The target is molybdopterin converting factor subunit 1 from unclassified Euryarchaeota, or possibly one domain of it: MMQVQVRLFATYREIVGAGQLAWTLRDGTTVGQLVEAVLAKYPRLVGHGNRMLLAVNHEVVRSESVLREGDEVALLPPVSGGAR

The starting binder is a 122-residue nanobody: QVQLVESGGALVQPGGSLRLSCAASGFTVSSSMMRWYRQAPGKEREWVATITSGDGSTAYEDSVKGRFTISRDDARNTVYLQMNSLKPEDTAVYYCAKLVFSRSRYYVHDSWGQGTQVTVSS

Structure prediction before any mutation:
Amino acid sequence: MMQVQVRLFATYREIVGAGQLAWTLRDGTTVGQLVEAVLAKYPRLVGHGNRMLLAVNHEVVRSESVLREGDEVALLPPVSGGAR
Amino acid sequence: QVQLVESGGALVQPGGSLRLSCAASGFTVSSSMMRWYRQAPGKEREWVATITSGDGSTAYEDSVKGRFTISRDDARNTVYLQMNSLKPEDTAVYYCAKLVFSRSRYYVHDSWGQGTQVTVSS
């Protein structure tokens, strides 16, 4: 088992009621698997045409990236004021 | 190619029941998080129900708990929404959605079907 920190900003912070969550995962868990676990608990984070950007330790990552103990995972809403 | 086709929408009276179907192709429904959304006239699309990949755990928006049931049939590759005790406020276009992770971009979003109209009116 390993623990990661999930950072939530702006609208996501409001939906969850917190800016950061500790998440316990099995070793070898990917970013994509973490996102599914988060969305199972907080289903309103993605929907209505919104995109969620994925970053680990301040770097944009693919969903297949494997998480490590102590990683900081940021879930970022679409930027305001433009098409993506 | 991912494709989602909703069906089963109809005009029903208050208190009635309806089952929506979402036939999927290009992926296996049990390997993806599948969701139902709805959009009433003049309102934003809202989340209704989720069934998780793998174990099939479910979650529901508060106003539909106890009335709606999301399920899936892995052999038919189909997701269902059973709607009971229907109310006029359930009138909406209902959309089936699959969670998608972009391979060429670093983001996640829902992929939607075309929707099926449900109208609850006496």

The site spans helical target residues between Gly32 and Arg44, the Val46–Arg51 loop, the Met52–Leu54 strand and the Val60–Glu64 loop. The nanobody's CDR3 runs along the strand, CDR1 and CDR2 face the helical surface, and framework residues lie over target Pro43 and Val46–His48. Both chains are numbered sequentially, without an antibody scheme. All structures and outcomes here are computed, and none is measured in an experiment. Each step mutates the parent sequence, meaning the best nanobody up to that point.

The first step, Arg103Pro in CDR3, is predicted to be harmless but brings no gain. Arg103 makes a backbone hydrogen bond to target Arg62, whereas proline has no lasting contact, so that bond appears dispensable here. The parent sequence is unchanged.

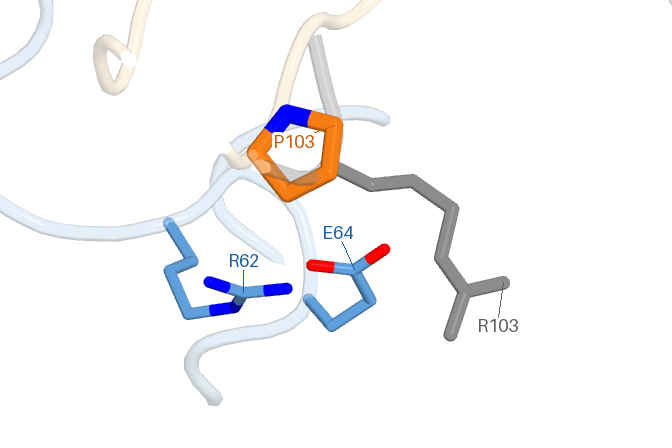
Arg103Pro is shown beside target Arg62 and Glu64, with the old side chain gray, the new one orange and target residues blue. Here and below, any dashes link polar atoms that lie close in one sampled model; only those that persist from model to model count as bonds in the text.

Tyr107Gln/His109Tyr is predicted to be helpful and becomes the parent sequence. Both positions still rest against target Arg51, although glutamine gives up the tyrosine's contact with target Leu53. Binder Arg105 no longer sits near Arg51, binder Val108 shifts its packing from target Met52 to Val35 and Leu54, and binder Ser53 adds a backbone hydrogen bond to target Glu36. Reduced repulsion between the arginines may contribute, but neither mutation can be credited alone.

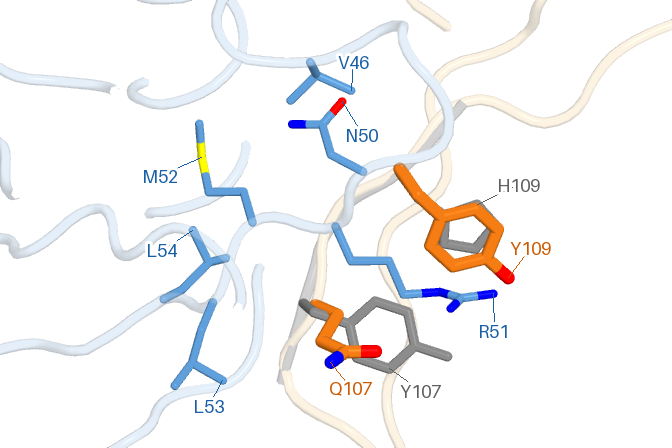
Tyr107Gln/His109Tyr is shown with target Val46 and Asn50–Leu54.

Tyr106Phe is predicted to be neutral and is not kept. Phenylalanine covers target Val60, Val61 and Arg62 as tyrosine does, though the backbone hydrogen bond with target Leu54 disappears. The hydroxyl group seems to add little.

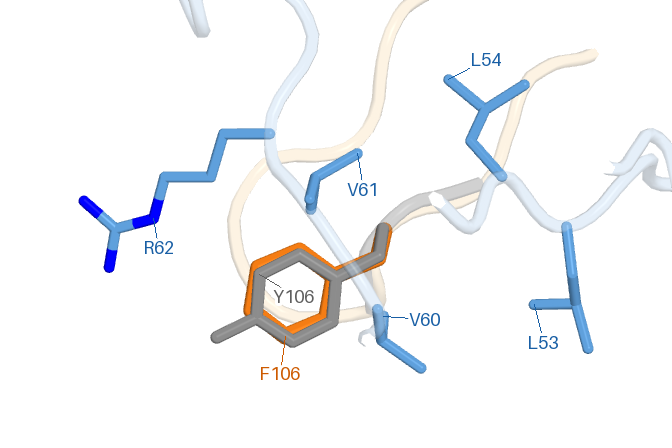
Tyr106Phe is shown with target Leu53, Leu54 and Val60–Arg62.

Arg35Trp/Tyr106Gln is also predicted to be harmless, leaving the parent sequence in place. In CDR1, Arg35's hydrogen bonds to the target backbone at Pro43 and Val46 give way to a tryptophan lying against Val46. Gln106 retains the backbone bond with target Leu54 and still reaches Val60 and Arg62. Either both positions are tolerant or the two effects cancel.

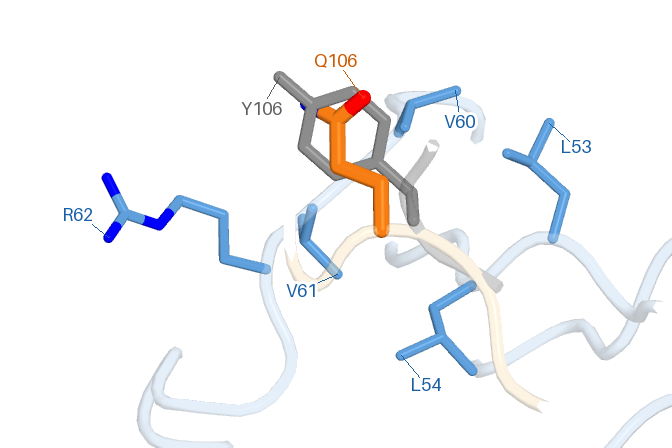
Tyr106Gln is shown with target Leu53, Leu54 and Val60–Arg62.

Met33Arg, in CDR1, is predicted to be very harmful and is rejected. Methionine lies across target Glu36, Leu39 and Ala40, and with arginine the nanobody can no longer be placed reliably. Despite the nearby glutamate, a charged group probably suits the nonpolar leucine and alanine surface poorly.

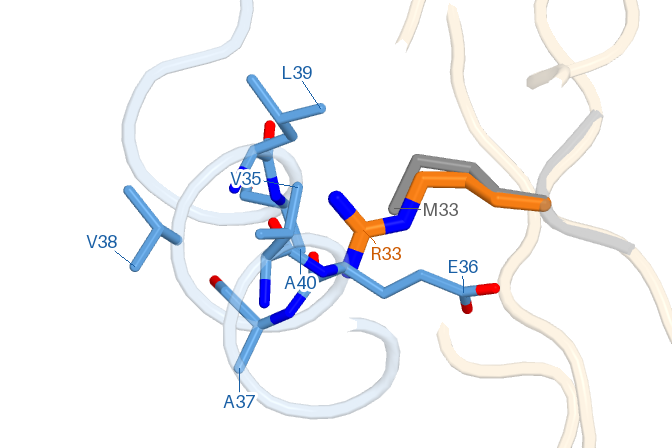
Met33Arg is laid onto the parent's pose, beside target Val35–Ala40.

For Gln107Lys the predicted effect is harmful, so glutamine stays. Both side chains lie against target Arg51, and the contacts do not explain the difference. Bringing a positive charge near that arginine is one possible cost.

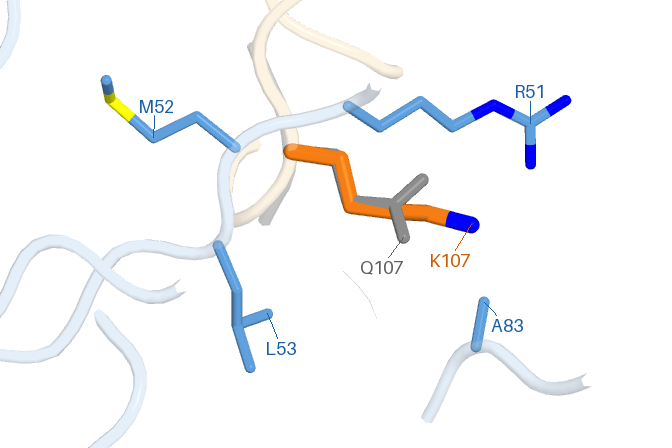
Gln107Lys is shown with target Arg51, Met52, Leu53 and Ala83.

The next step, Ser53Lys/Asp110Glu, is predicted to be harmful and is discarded. In CDR2, lysine replaces serine's hydrogen bonds to target Glu36 with a salt bridge and side-chain packing. In CDR3, Glu110 settles against target Val46, which aspartate only grazes. The new charge pair is not enough to improve the design, though either mutation could cause the loss.

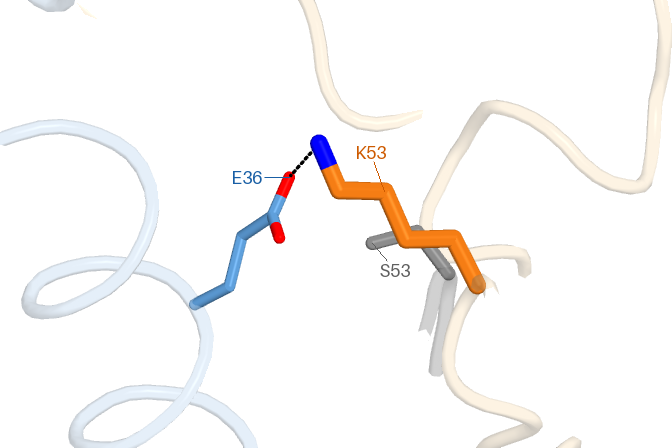
Ser53Lys is shown with target Glu36.

Ser53Tyr alone is predicted to be strongly harmful, and serine is retained. Tyrosine still hydrogen-bonds to target Glu36 and also leans on it, but the backbone hydrogen bond is gone, and binder Val108 moves its packing from target Leu54 to Met52. A bulky ring may prevent the close approach to the helix that serine allows.

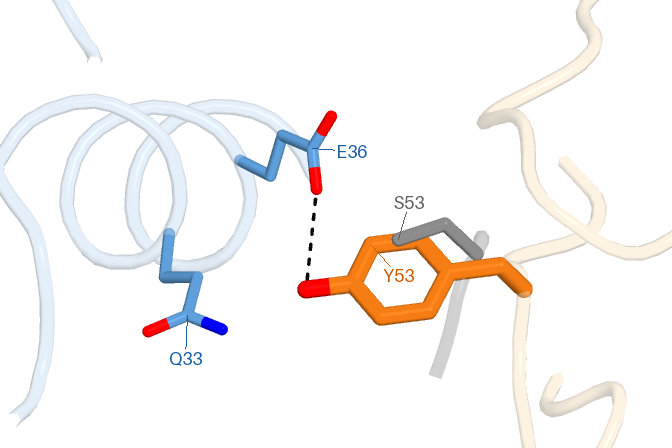
Ser53Tyr is shown with target Gln33 and Glu36.

Val108Leu/Asp110His is predicted to be harmful and is not carried forward. Leucine keeps valine's contacts with target Val35 and Leu54 and its backbone bond with Met52, while adding packing against Met52. Where Asp110 makes only faint contact, histidine meets target Val46 and hydrogen-bonds to the Gly47 backbone. Framework Trp112 shifts from target Gly47 to His48. The added contacts may reflect crowding, but the two mutations cannot be separated.

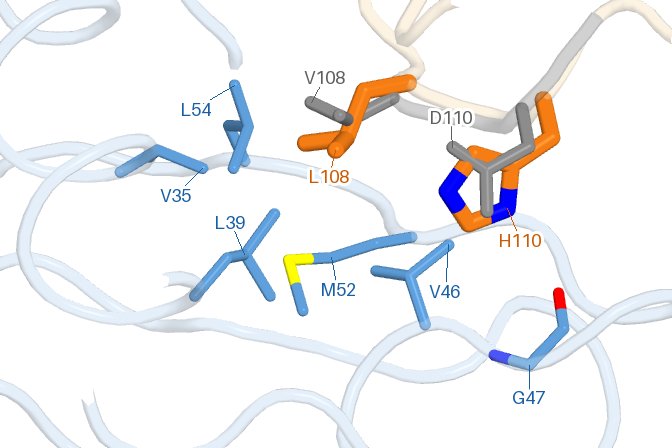
Val108Leu/Asp110His is shown with target Val35, Leu39, Val46, Gly47, Met52 and Leu54.

A large harmful effect is predicted for Leu99Trp in CDR3, which is dropped. Leucine touches target Leu39, while tryptophan extends to Gly32 and Val35 as well. Binder Phe101 loses those same two partners, and binder Arg35 loses its bond to the target Val46 backbone. The indole appears to compete for the space that Phe101 fills.

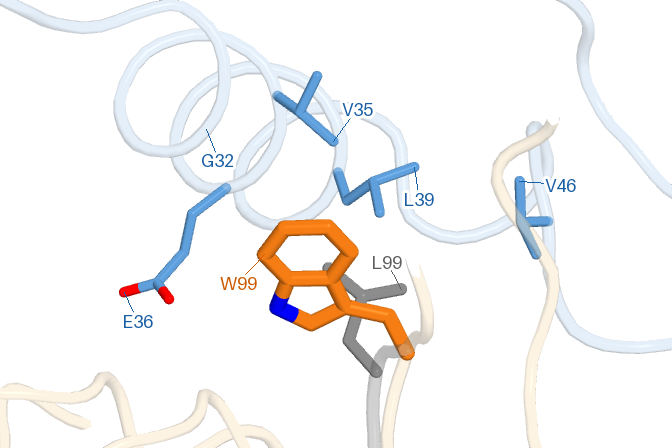
Leu99Trp is shown with target Gly32, Val35, Glu36, Leu39 and Val46.

Val108Ala is predicted to be helpful and joins the parent sequence. Alanine gives up valine's contacts with target Val35 and Leu54 but preserves the backbone bond with Met52. Binder Gln107 now reaches target Met52, and binder Arg103 lies against target Arg62. A smaller side chain plausibly lets CDR3 seat more comfortably along the strand.

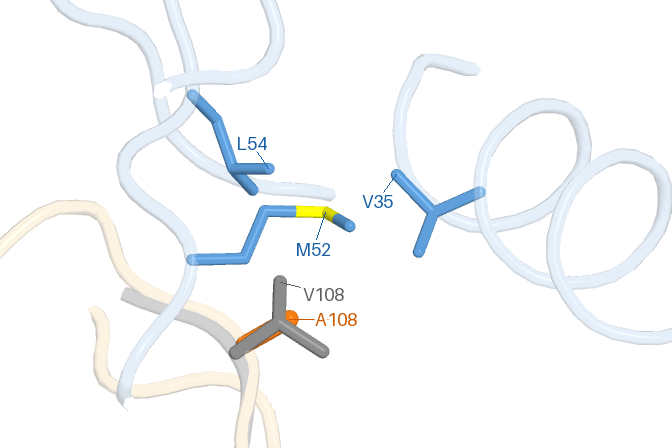
Val108Ala is shown with target Val35, Met52 and Leu54.

At the same position, Ala108Asp is predicted to be severely harmful, so alanine stays. The nanobody shifts on the target, the backbone bond with target Met52 is lost, and aspartate only brushes Val46 and Gly47. Binder Arg103 also leaves target Arg62, and binder Phe101 leaves target Gly32. The likely cause is the cost of burying a carboxylate beside nonpolar residues.

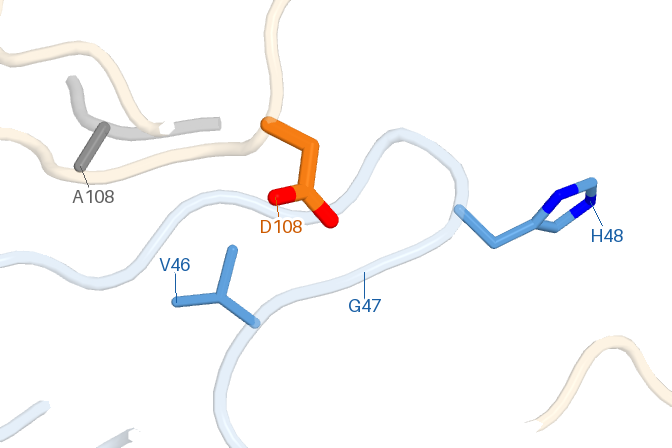
Ala108Asp is shown near target Val46–His48, with the parent laid onto the new pose.

Phe101Arg/Tyr106Arg is predicted to be very harmful and is rejected. In the parent, Phe101 sits among target Gly32, Val35, Leu54 and Ser63, and Tyr106 covers target Val60–Arg62. The variant has no dependable placement from which to read contacts. Trading both rings for positive charges presumably suits this partly nonpolar, arginine-flanked surface badly.

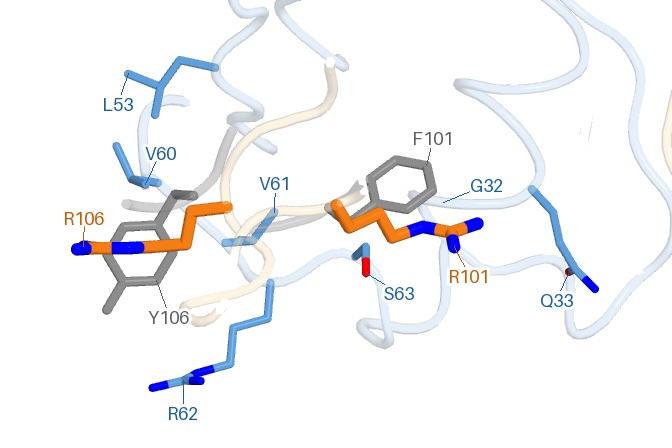
Phe101Arg/Tyr106Arg is shown with target Gly32, Gln33, Leu53 and Val60–Ser63.

The prediction for Ser53Ala/Phe101Leu is again strongly harmful, and the parent sequence stands. Alanine lacks the hydroxyl that bonds to target Glu36. Leucine keeps contact with target Gly32 and Ser63 but not with Val35 or Leu54, and binder Arg103 loses its hold on target Arg62. The missing hydrogen bond, the reduced nonpolar packing or both may be responsible.

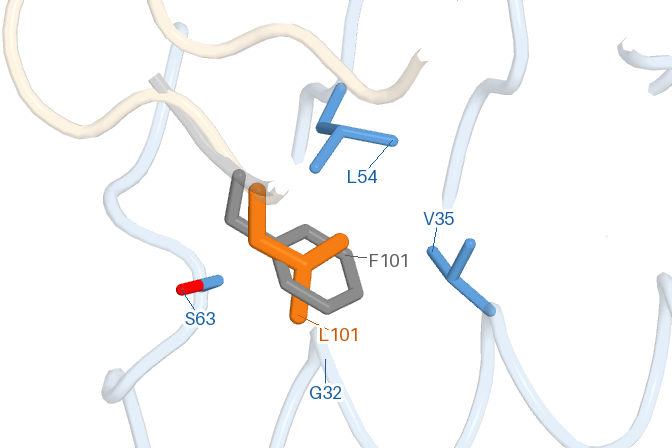
Phe101Leu is shown with target Gly32, Val35, Leu54 and Ser63.

Met33Tyr/Asp110Gln is predicted to be highly harmful and is set aside. The parent's Met33 lies on target Glu36, Leu39 and Ala40, and its Asp110 on target Val46, whereas the variant's position is too uncertain to interpret. The resemblance to Met33Arg suggests a need for methionine's slim, flexible chain, although Asp110Gln may share the responsibility.

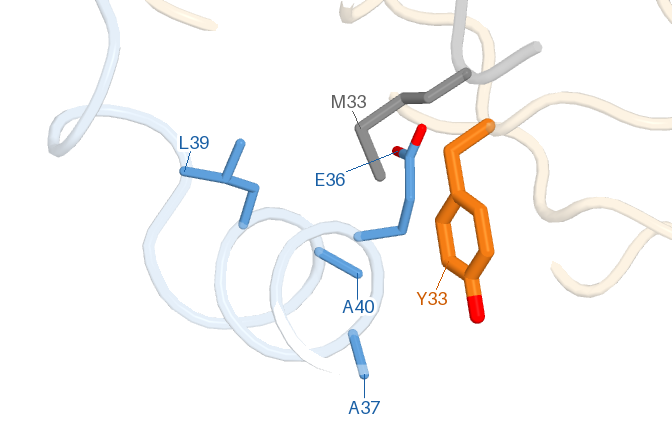
Met33Tyr is shown with target Glu36, Ala37, Leu39 and Ala40.

Phe101Gln/Gln107Asn is predicted to be harmful and is not adopted. Gln101 touches target Gly32 and hydrogen-bonds to its backbone but loses Val35, Leu54 and Ser63. Asn107 keeps the parent's hydrogen bond to target Arg51 without glutamine's packing along Arg51–Leu53. Binder Tyr106 gains contact with target Val31, Val35 and Leu54 while losing Val60 and its backbone bond with Leu54, perhaps moving into the space that phenylalanine vacates.

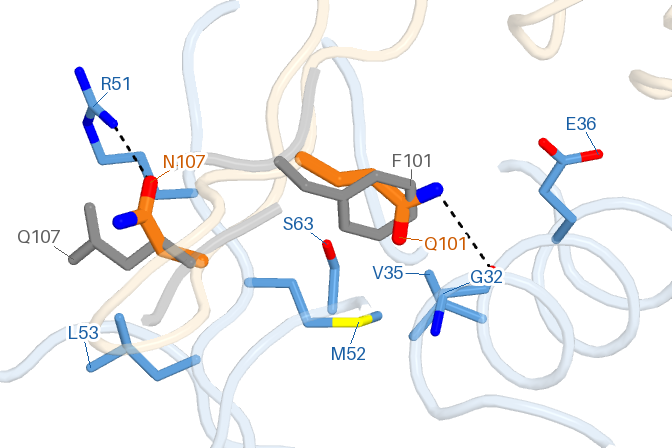
Phe101Gln/Gln107Asn is shown with target Gly32, Val35, Glu36, Arg51–Leu53 and Ser63.

The best design overall is Tyr107Gln/Val108Ala/His109Tyr, which has a confidently modelled interface and is predicted to be far better than the start: QVQLVESGGALVQPGGSLRLSCAASGFTVSSSMMRWYRQAPGKEREWVATITSGDGSTAYEDSVKGRFTISRDDARNTVYLQMNSLKPEDTAVYYCAKLVFSRSRYQAYDSWGQGTQVTVSS

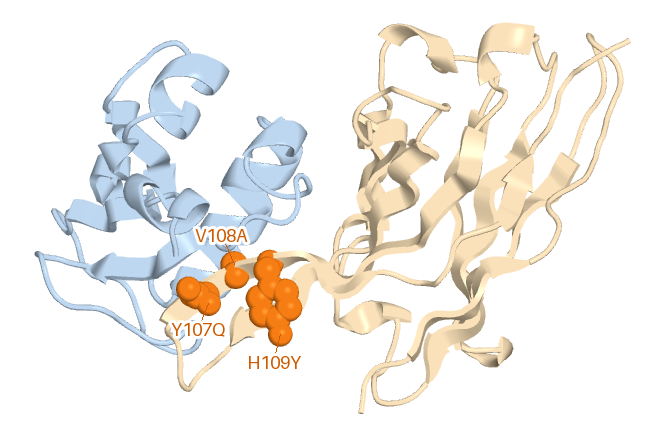
The whole final complex is shown with the target pale blue, the binder pale orange and the mutated side chains as orange spheres.

Against this target, the predictions favor a CDR3 that pairs with the strand backbone, through binder position 106 to target Leu54 and position 108 to target Met52. Position 108 does best with small, uncharged alanine. Gln107 and Tyr109, introduced only as a pair, are favored beside target Arg51. On the helical surface, the preferred binder residues are flexible, nonpolar Met33, medium-sized Leu99, aromatic Phe101 reaching target Val35 and Leu54, and small, polar Ser53 bonding to target Glu36. Support for Phe101 is indirect, since it is never mutated alone. The binder appears more tolerant at position 103, which accepts proline in the starting design, and at 106, which accepts phenylalanine or, alongside Trp35, glutamine.

The predictions disfavor arginine at binder position 33, lysine at 107, aspartate at 108 and bulky rings at 53 or 99. Every variant replacing binder Asp110 also fares worse, though always with a second mutation. Added contacts alone are a poor guide here: several larger side chains gain them in designs that decline, while trimming position 108 improves the predicted fit.